# Designing a minibinder for the TBC domain of Rab GTPase-activating protein 1

This site is a largely helical surface of leucine, methionine and aromatic side chains, interspersed with charged groups. A binder has to shield the nonpolar parts from water without crowding them or burying polar groups that lack a partner. The target is the Rab-GAP TBC domain of human Rab GTPase-activating protein 1, and the binder is a 67-residue miniprotein with four helices.

Target sequence: GVPEALRGEVWQLLAGCHNNDHLVEKYRILITKESPQDSAITRDINRTFPAHDYFKDTGGDGQDSLYKICKAYSVYDEEIGYCQGQSFLAAVLLLHMPEEQAFSVLVKIMFDYGLRELFKQNFEDLHCKFYQLERLMQEYIPDLYNHFLDISLEAHMYASQWFLTLFTAKFPLYMVFHIIDLLLCEG

Starting binder: NDEFSPEEIAFFFYAALEMLFGEDRVKRIRDGKDDSVAGKMARELLKELAEMAKGNKKLYDLIQPKQ

This is the structural model for those sequences.
């Protein structure tokens, strides 16, 4: 996999963002604007990796940077705006690179790697995949499958959030870093 | 109370790989027949996922890279 110490620079290169002045210049303007979704962003910031040293302090540098990135994206992408969970992906990027570059890579992941389309289509393109996920779950981890059945929890209810956030919301961070490596490498 | 066991985590990440690459390509990755950078990285991830699934033989056999 990608070496941890180099991951931030490698992700920027793979996304086509290394030394990308255009998105950095847009970012600097966007953070001066107000977002109609400010309350949703603020709520999610407080729930994003609250045990991690960089993000645990309310009003700390990590939370401030995360807020700015999410606000800038909500203004940049007027069609989608801020959707619940975007803060987790932004936070993972911010752990590996400076604030302006994290915004730039977030924009590329959303626009060039297809994540934005999942938000727009309300994950309907994944419906067959969710059906197969449930059948595989029944075959390979049936105790969990039966538990989800007992509480009427369907794949579209839990798995869509996992894919929209690239697993950042519910899974160990080191595993999430591997998913982002693969996404950007596949191109 | 949302913590998943290692085998459950391994299952969901394996499912994610199938969604990302497709079932046929994941088979090629397990078999060592995908020479791309992404394929080689995914094969290493499969080794880690298989170790997490070792308590579930059926799942382990699904995930374990061949050869």

All structures here are computer models, and the effects on binding are predicted from them rather than measured. Each step mutates the running best, initially the starting binder, and is compared with it.

## Step 1: A38T

Binder A38, in helix 3, rests against target C185. With threonine there, predicted binding is about the same, and the starting design stays. T38 only grazes target L182, C185 and E186, so its extra methyl and hydroxyl groups seem to find little to do.

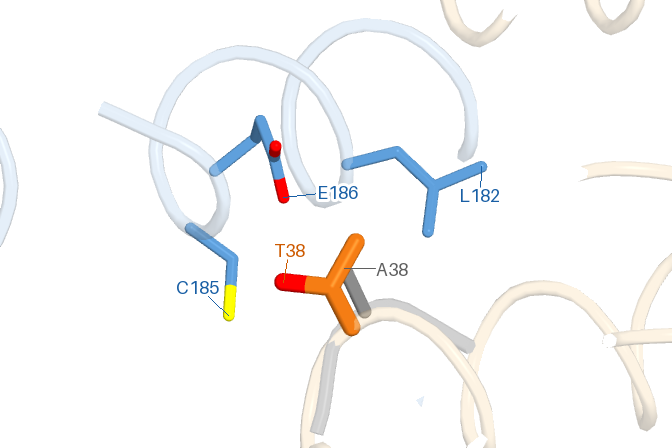
A38T beside target L182, C185 and E186, with the old side chain gray, the new one orange and target residues blue. Throughout, dashed lines are the polar contacts of just the one model drawn; some don't hold up in repeat predictions, and the text doesn't count them.

## Step 2: E18I and A38T

Binder E18, in helix 1, brushes target L136, while A38 sits against target C185. The double mutant is predicted to bind better and becomes the running best.

I18 lightly touches target Q132 and L136, and T38 again makes only glancing contacts. Since A38T alone is neutral, E18I is the likely source of the gain. Isoleucine probably suits the neighborhood of a leucine better than a carboxylate, which is costly to remove from water.

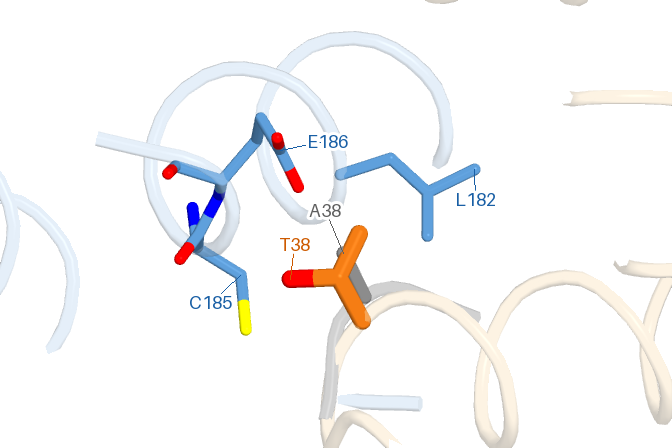
A38T with target L182, C185 and E186.

## Step 3: I9Q and Y60K

Binder I9, in helix 1, skims target Y174, and Y60, in helix 4, has no lasting target contact. The predicted effect is neutral, and neither mutation is kept. Q9 lies against target M175, while K60 finds no partner. A new hydrogen bond from binder E23 to target Q132 and a backbone one from binder M19 to target K129 bring no net benefit.

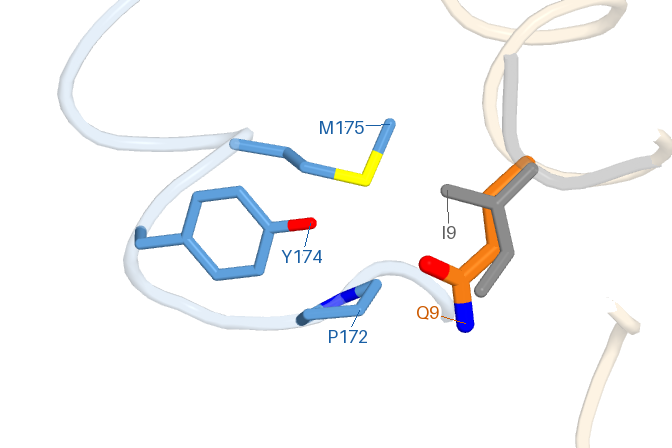
I9Q near target P172, Y174 and M175.

## Step 4: L62V

In helix 4, binder L62 leans on target Y140. Shortening it to valine has a positive predicted effect, and the mutation is carried forward.

V62 still meets Y140, now joined by binder Y14, and binder I18 settles against target L136. Some contacts go, including the hydrogen bond from binder N56 to the target Y140 backbone. The smaller side chain may let helix 1 sit more snugly on this part of the target.

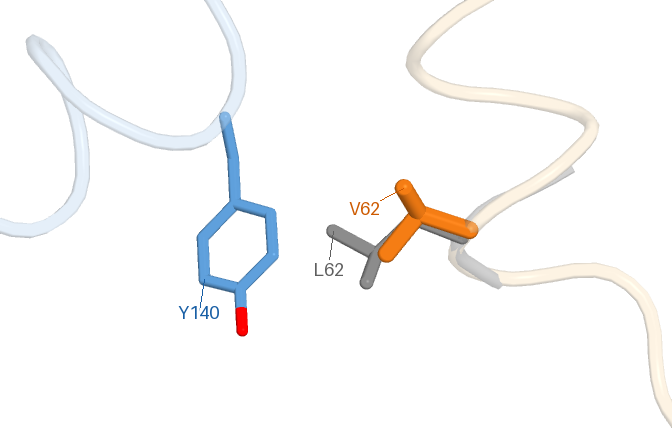
L62V at target Y140, with the old binder laid onto the new pose.

## Step 5: F11W

Binder F11, in helix 1, nestles among target L133, L136, M137, Y140 and I141. The tryptophan variant is predicted to bind worse and is dropped. W11 keeps most of these neighbors but loses L133, and binder F12 and Y14 part from target F171 and Y140, respectively. The larger ring probably fits this pocket poorly and displaces the helix.

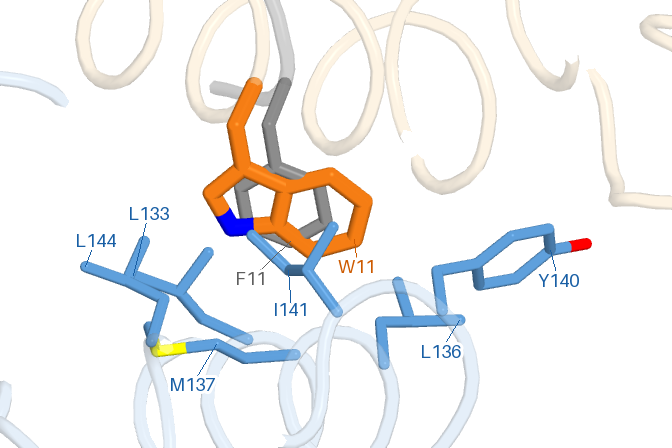
F11W among target L133, L136, M137, Y140, I141 and L144.

## Step 6: T38A

Binder T38, in light contact with target L182, C185 and E186, reverts to alanine. The prediction hardly moves, so threonine stays. A38 and its binder neighbor V37 both rest on target C185. This supports the inference that E18I supplies the gain in step 2.

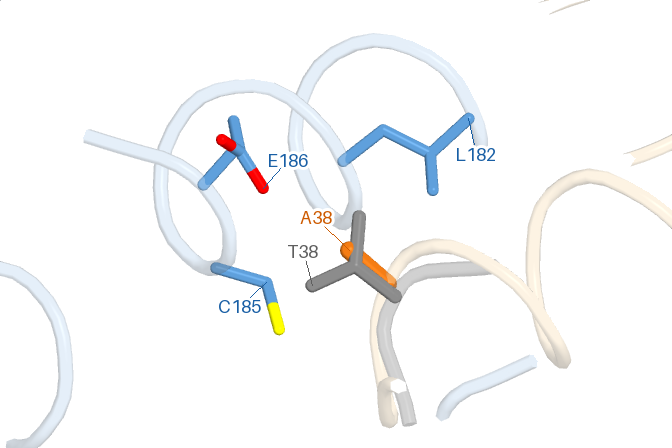
T38A beside target L182, C185 and E186.

## Step 7: F13Y

Binder F13, in helix 1, lies against target F171, M175 and I179. Adding a hydroxyl has a negative predicted effect, and phenylalanine is retained.

Y13 keeps those contacts and forms a hydrogen bond to the backbone of target P172, but binder L20 loses target L182 and L183. The bond may not repay the cost of placing a polar group in an oily patch and shifting the binder to fit it.

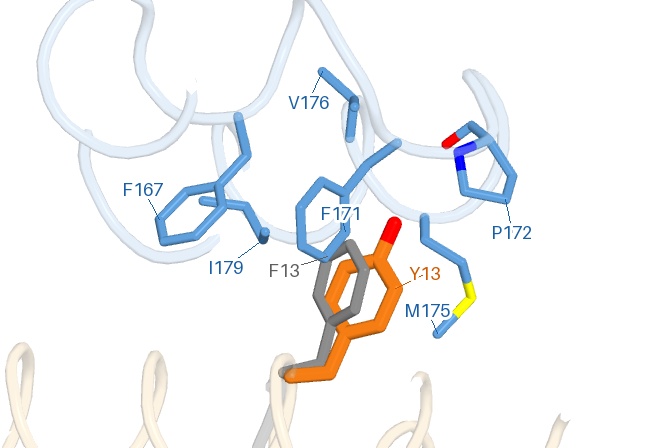
F13Y among target F167, F171, P172, M175, V176 and I179.

## Step 8: G55N and V62L

Binder G55 sits in a loop without a stable target contact, and V62 touches target Y140. Together the mutations are predicted to weaken binding, and both are discarded.

N55 gains no partner. L62 still meets Y140, but binder Y14 and I18 lose the contacts they acquired in step 4. That reversal points to the leucine, although a cost from replacing the loop glycine cannot be excluded.

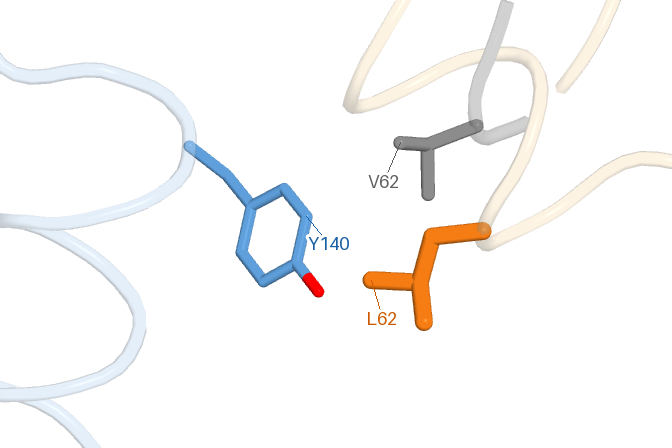
V62L against target Y140.

## Step 9: A42L

Binder A42, in helix 3, presents its methyl group to target L182. With leucine the design is predicted to bind worse, so alanine stays. L42 touches the same target residue, but binder L20 no longer does, and binder F13 loses target F171. The added bulk probably acts as a wedge where a methyl already fills the space.

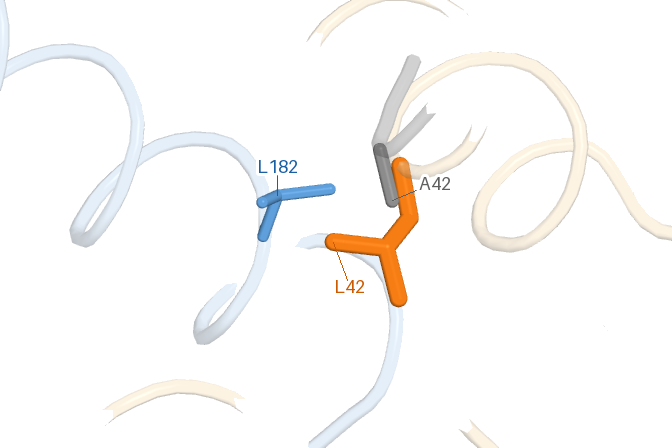
A42L against target L182.

## Step 10: T38V

Binder T38, at the fringe of target L182, C185 and E186, trades its hydroxyl for a methyl. Predicted binding is essentially unchanged, as is the running best. V38 makes firmer contact with L182 and C185, yet a little more nonpolar surface here appears to be worth little.

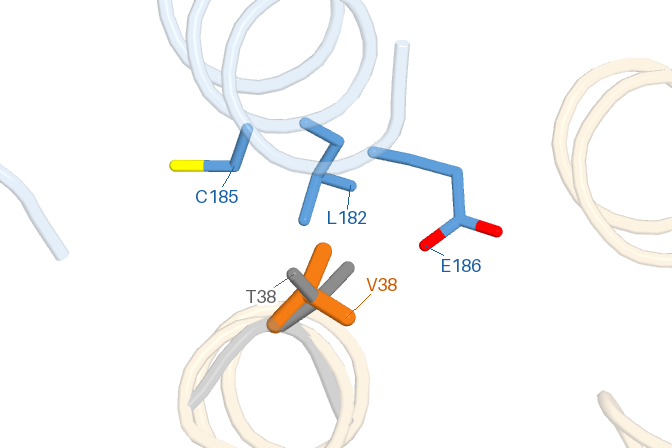
T38V beside target L182, C185 and E186.

## Step 11: R25K and K27V

Both mutations fall in binder helix 2, where R25 forms a salt bridge with target E186 and K27 just reaches target Y140. The predicted effect is negative, and the pair is dropped.

K25 preserves the salt bridge, while V27 has no lasting target contact. Lysine may hold the carboxylate less well than arginine's broad guanidinium group, or valine may destabilize the helix. This step cannot separate the two.

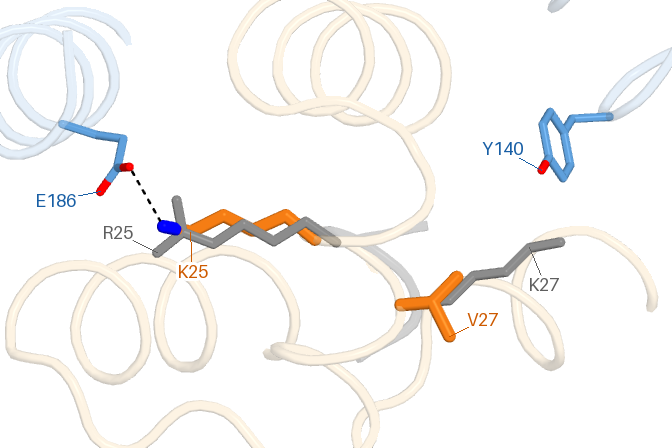
R25K and K27V with target Y140 and E186.

## Step 12: V26L

Binder V26, in helix 2, makes no consistent contact with the target. The leucine variant is predicted to bind slightly better and takes over as the running best.

L26 also stays off the target, but binder I18 now reaches target Y140, and binder T38 and M41 close onto target C185. The effect is presumably indirect, perhaps through leucine's greater helix preference or altered packing within the binder.

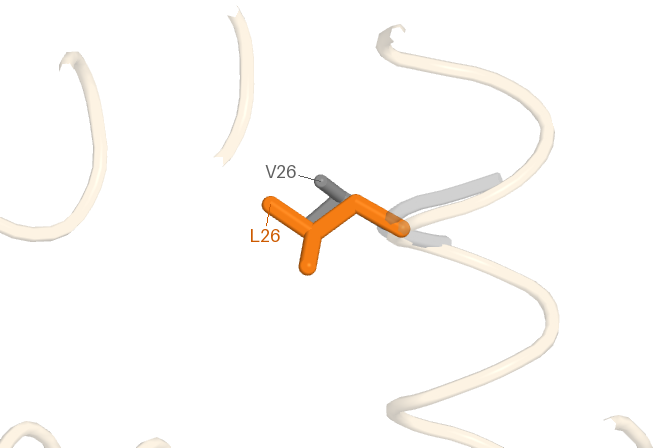
V26L, with no target residue close enough to be drawn.

## Step 13: T38A

Binder T38 now sits against target C185 and E186. Alanine makes no appreciable difference to predicted binding and is not adopted. A38 touches the same target residues, which suggests that these contacts depend more on the placement of helix 3 than on threonine itself.

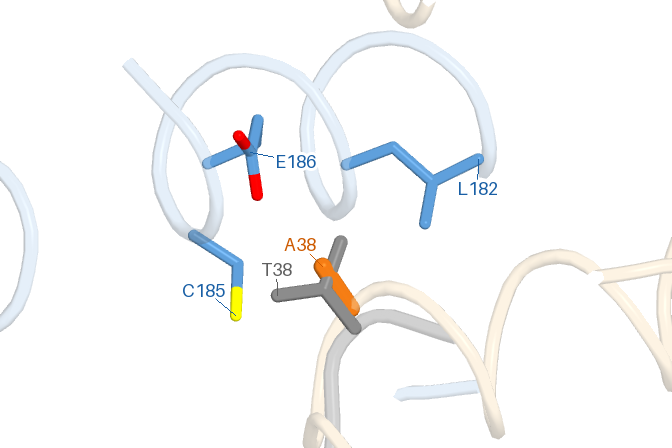
T38A with target L182, C185 and E186.

## Step 14: F12Y and M52F

Binder F12, in helix 1, contacts target L133, M137, W162 and F171, while M52, in helix 3, meets target M175. The pair comes out level in predicted binding, leaving the running best in place. Y12 loses M137 but holds the others, and F52 stays on M175. Both mutations may be tolerated, or their effects may cancel.

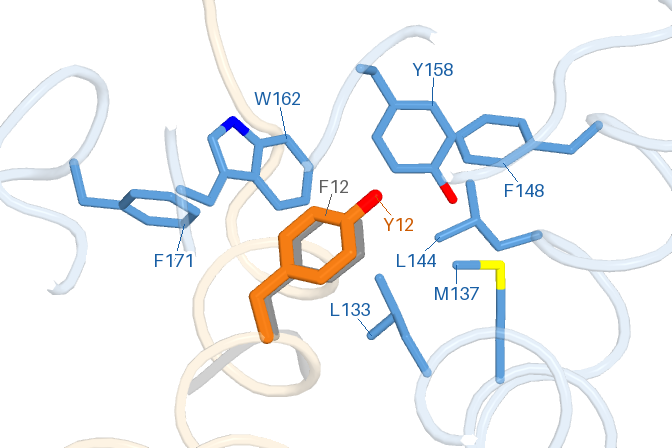
F12Y among target L133, M137, L144, F148, Y158, W162 and F171.

## Step 15: E8M and F13M

In helix 1, binder E8 lies along target L144, and F13 covers target F171, M175 and I179. Methionine at both positions has a negative predicted effect, so neither is kept.

M8 extends to target F148, and M13 retains the phenylalanine's partners, but binder Y14 loses target Y140 and binder L49 loses target M175. A flexible chain may fill the space at position 13 less well than a ring, though E8M could also be responsible.

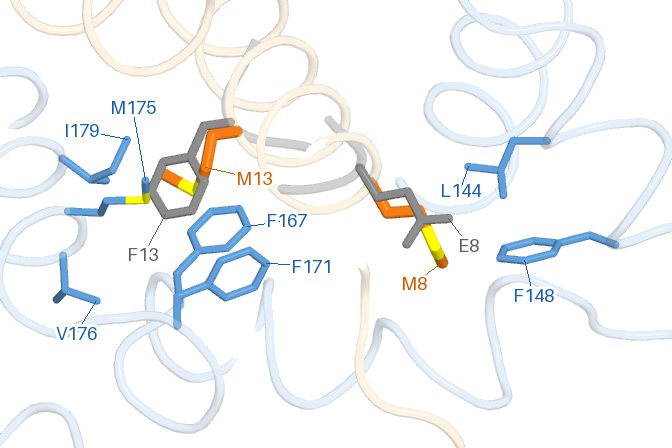
F13M and E8M with target L144, F148, F167, F171, M175, V176 and I179.

## Step 16: Y60K

Binder Y60, which has no regular partner on the target, is now mutated alone. No real change in binding is predicted, and tyrosine remains. K60 is likewise out of contact, consistent with a position that contributes little to the interface.

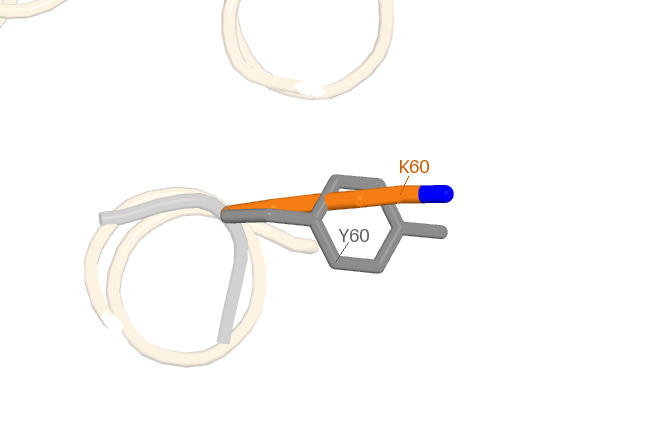
Y60K, with no target residue near enough to be shown.

## Step 17: T38H

Histidine replaces binder T38, which adjoins target C185 and E186. This design is predicted to bind far worse and is rejected.

H38 keeps both contacts and adds a hydrogen bond to E186. However, binder F12, Y14 and F21 lose target F171, Y140 and L182, respectively. Since alanine, threonine and valine are interchangeable here, the ring probably exceeds the available room and disturbs the wider interface.

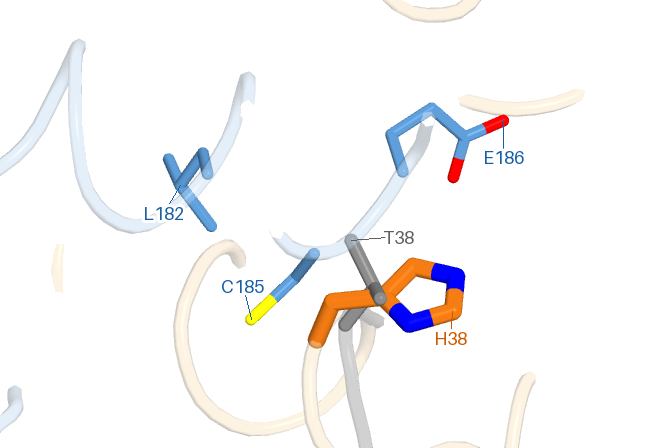
T38H beside target L182, C185 and E186.

## Step 18: K33E and M52L

Binder K33 occupies a loop with no persistent target contact, and M52 touches target M175. The predicted effect is negligible, and neither mutation is carried forward. E33 stays off the target, and L52 maintains the M175 contact, suggesting that several nonpolar side chains can serve at position 52.

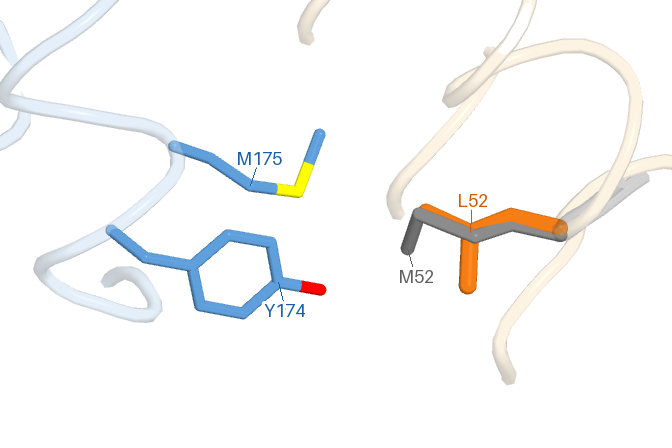
M52L near target Y174 and M175.

## The resulting design

The overall best is the design from step 12, carrying E18I, V26L, A38T and L62V. It is predicted to bind far better than the starting binder, and its interface is modelled with confidence.

Final binder: NDEFSPEEIAFFFYAALIMLFGEDRLKRIRDGKDDSVTGKMARELLKELAEMAKGNKKLYDVIQPKQ

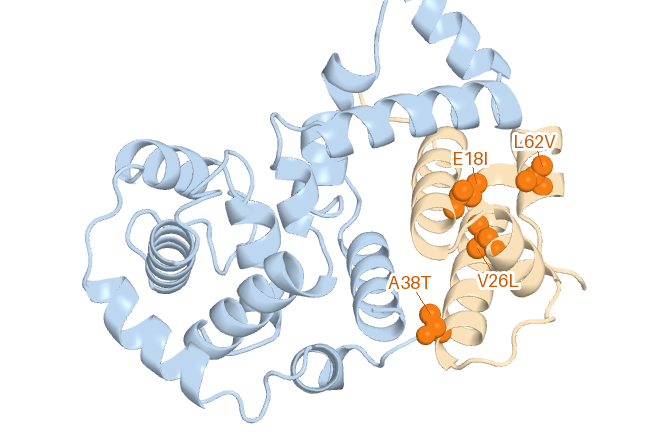
The whole final complex, with the target pale blue, the binder pale orange and side chains that differ from the start as orange spheres.

## What this target wants from a binder

The predictions favor a nonpolar face on binder helix 1, centered on F11, F12 and F13. F11 occupies the patch around target L133, L136 and M137, F12 reaches target W162 and F171, and F13 covers target M175 and I179. Phenylalanine is preferred to tryptophan at 11 and to tyrosine at 13. At binder position 18, isoleucine appears to suit target L136 better than glutamate does.

Around target L182 and C185, binder L20, F21 and M41 supply nonpolar contact, and binder R25 pairs with target E186. Small side chains are favored nearby: alanine at binder position 42, and alanine, threonine or valine at 38. Against target Y140, the models prefer valine to leucine at binder position 62. Leucine at binder position 26 helps slightly from outside the interface.

The predictions argue against extra bulk where the fit is already close, above all histidine at binder position 38. They also discourage new hydrogen bonds that come at the expense of nonpolar contacts elsewhere.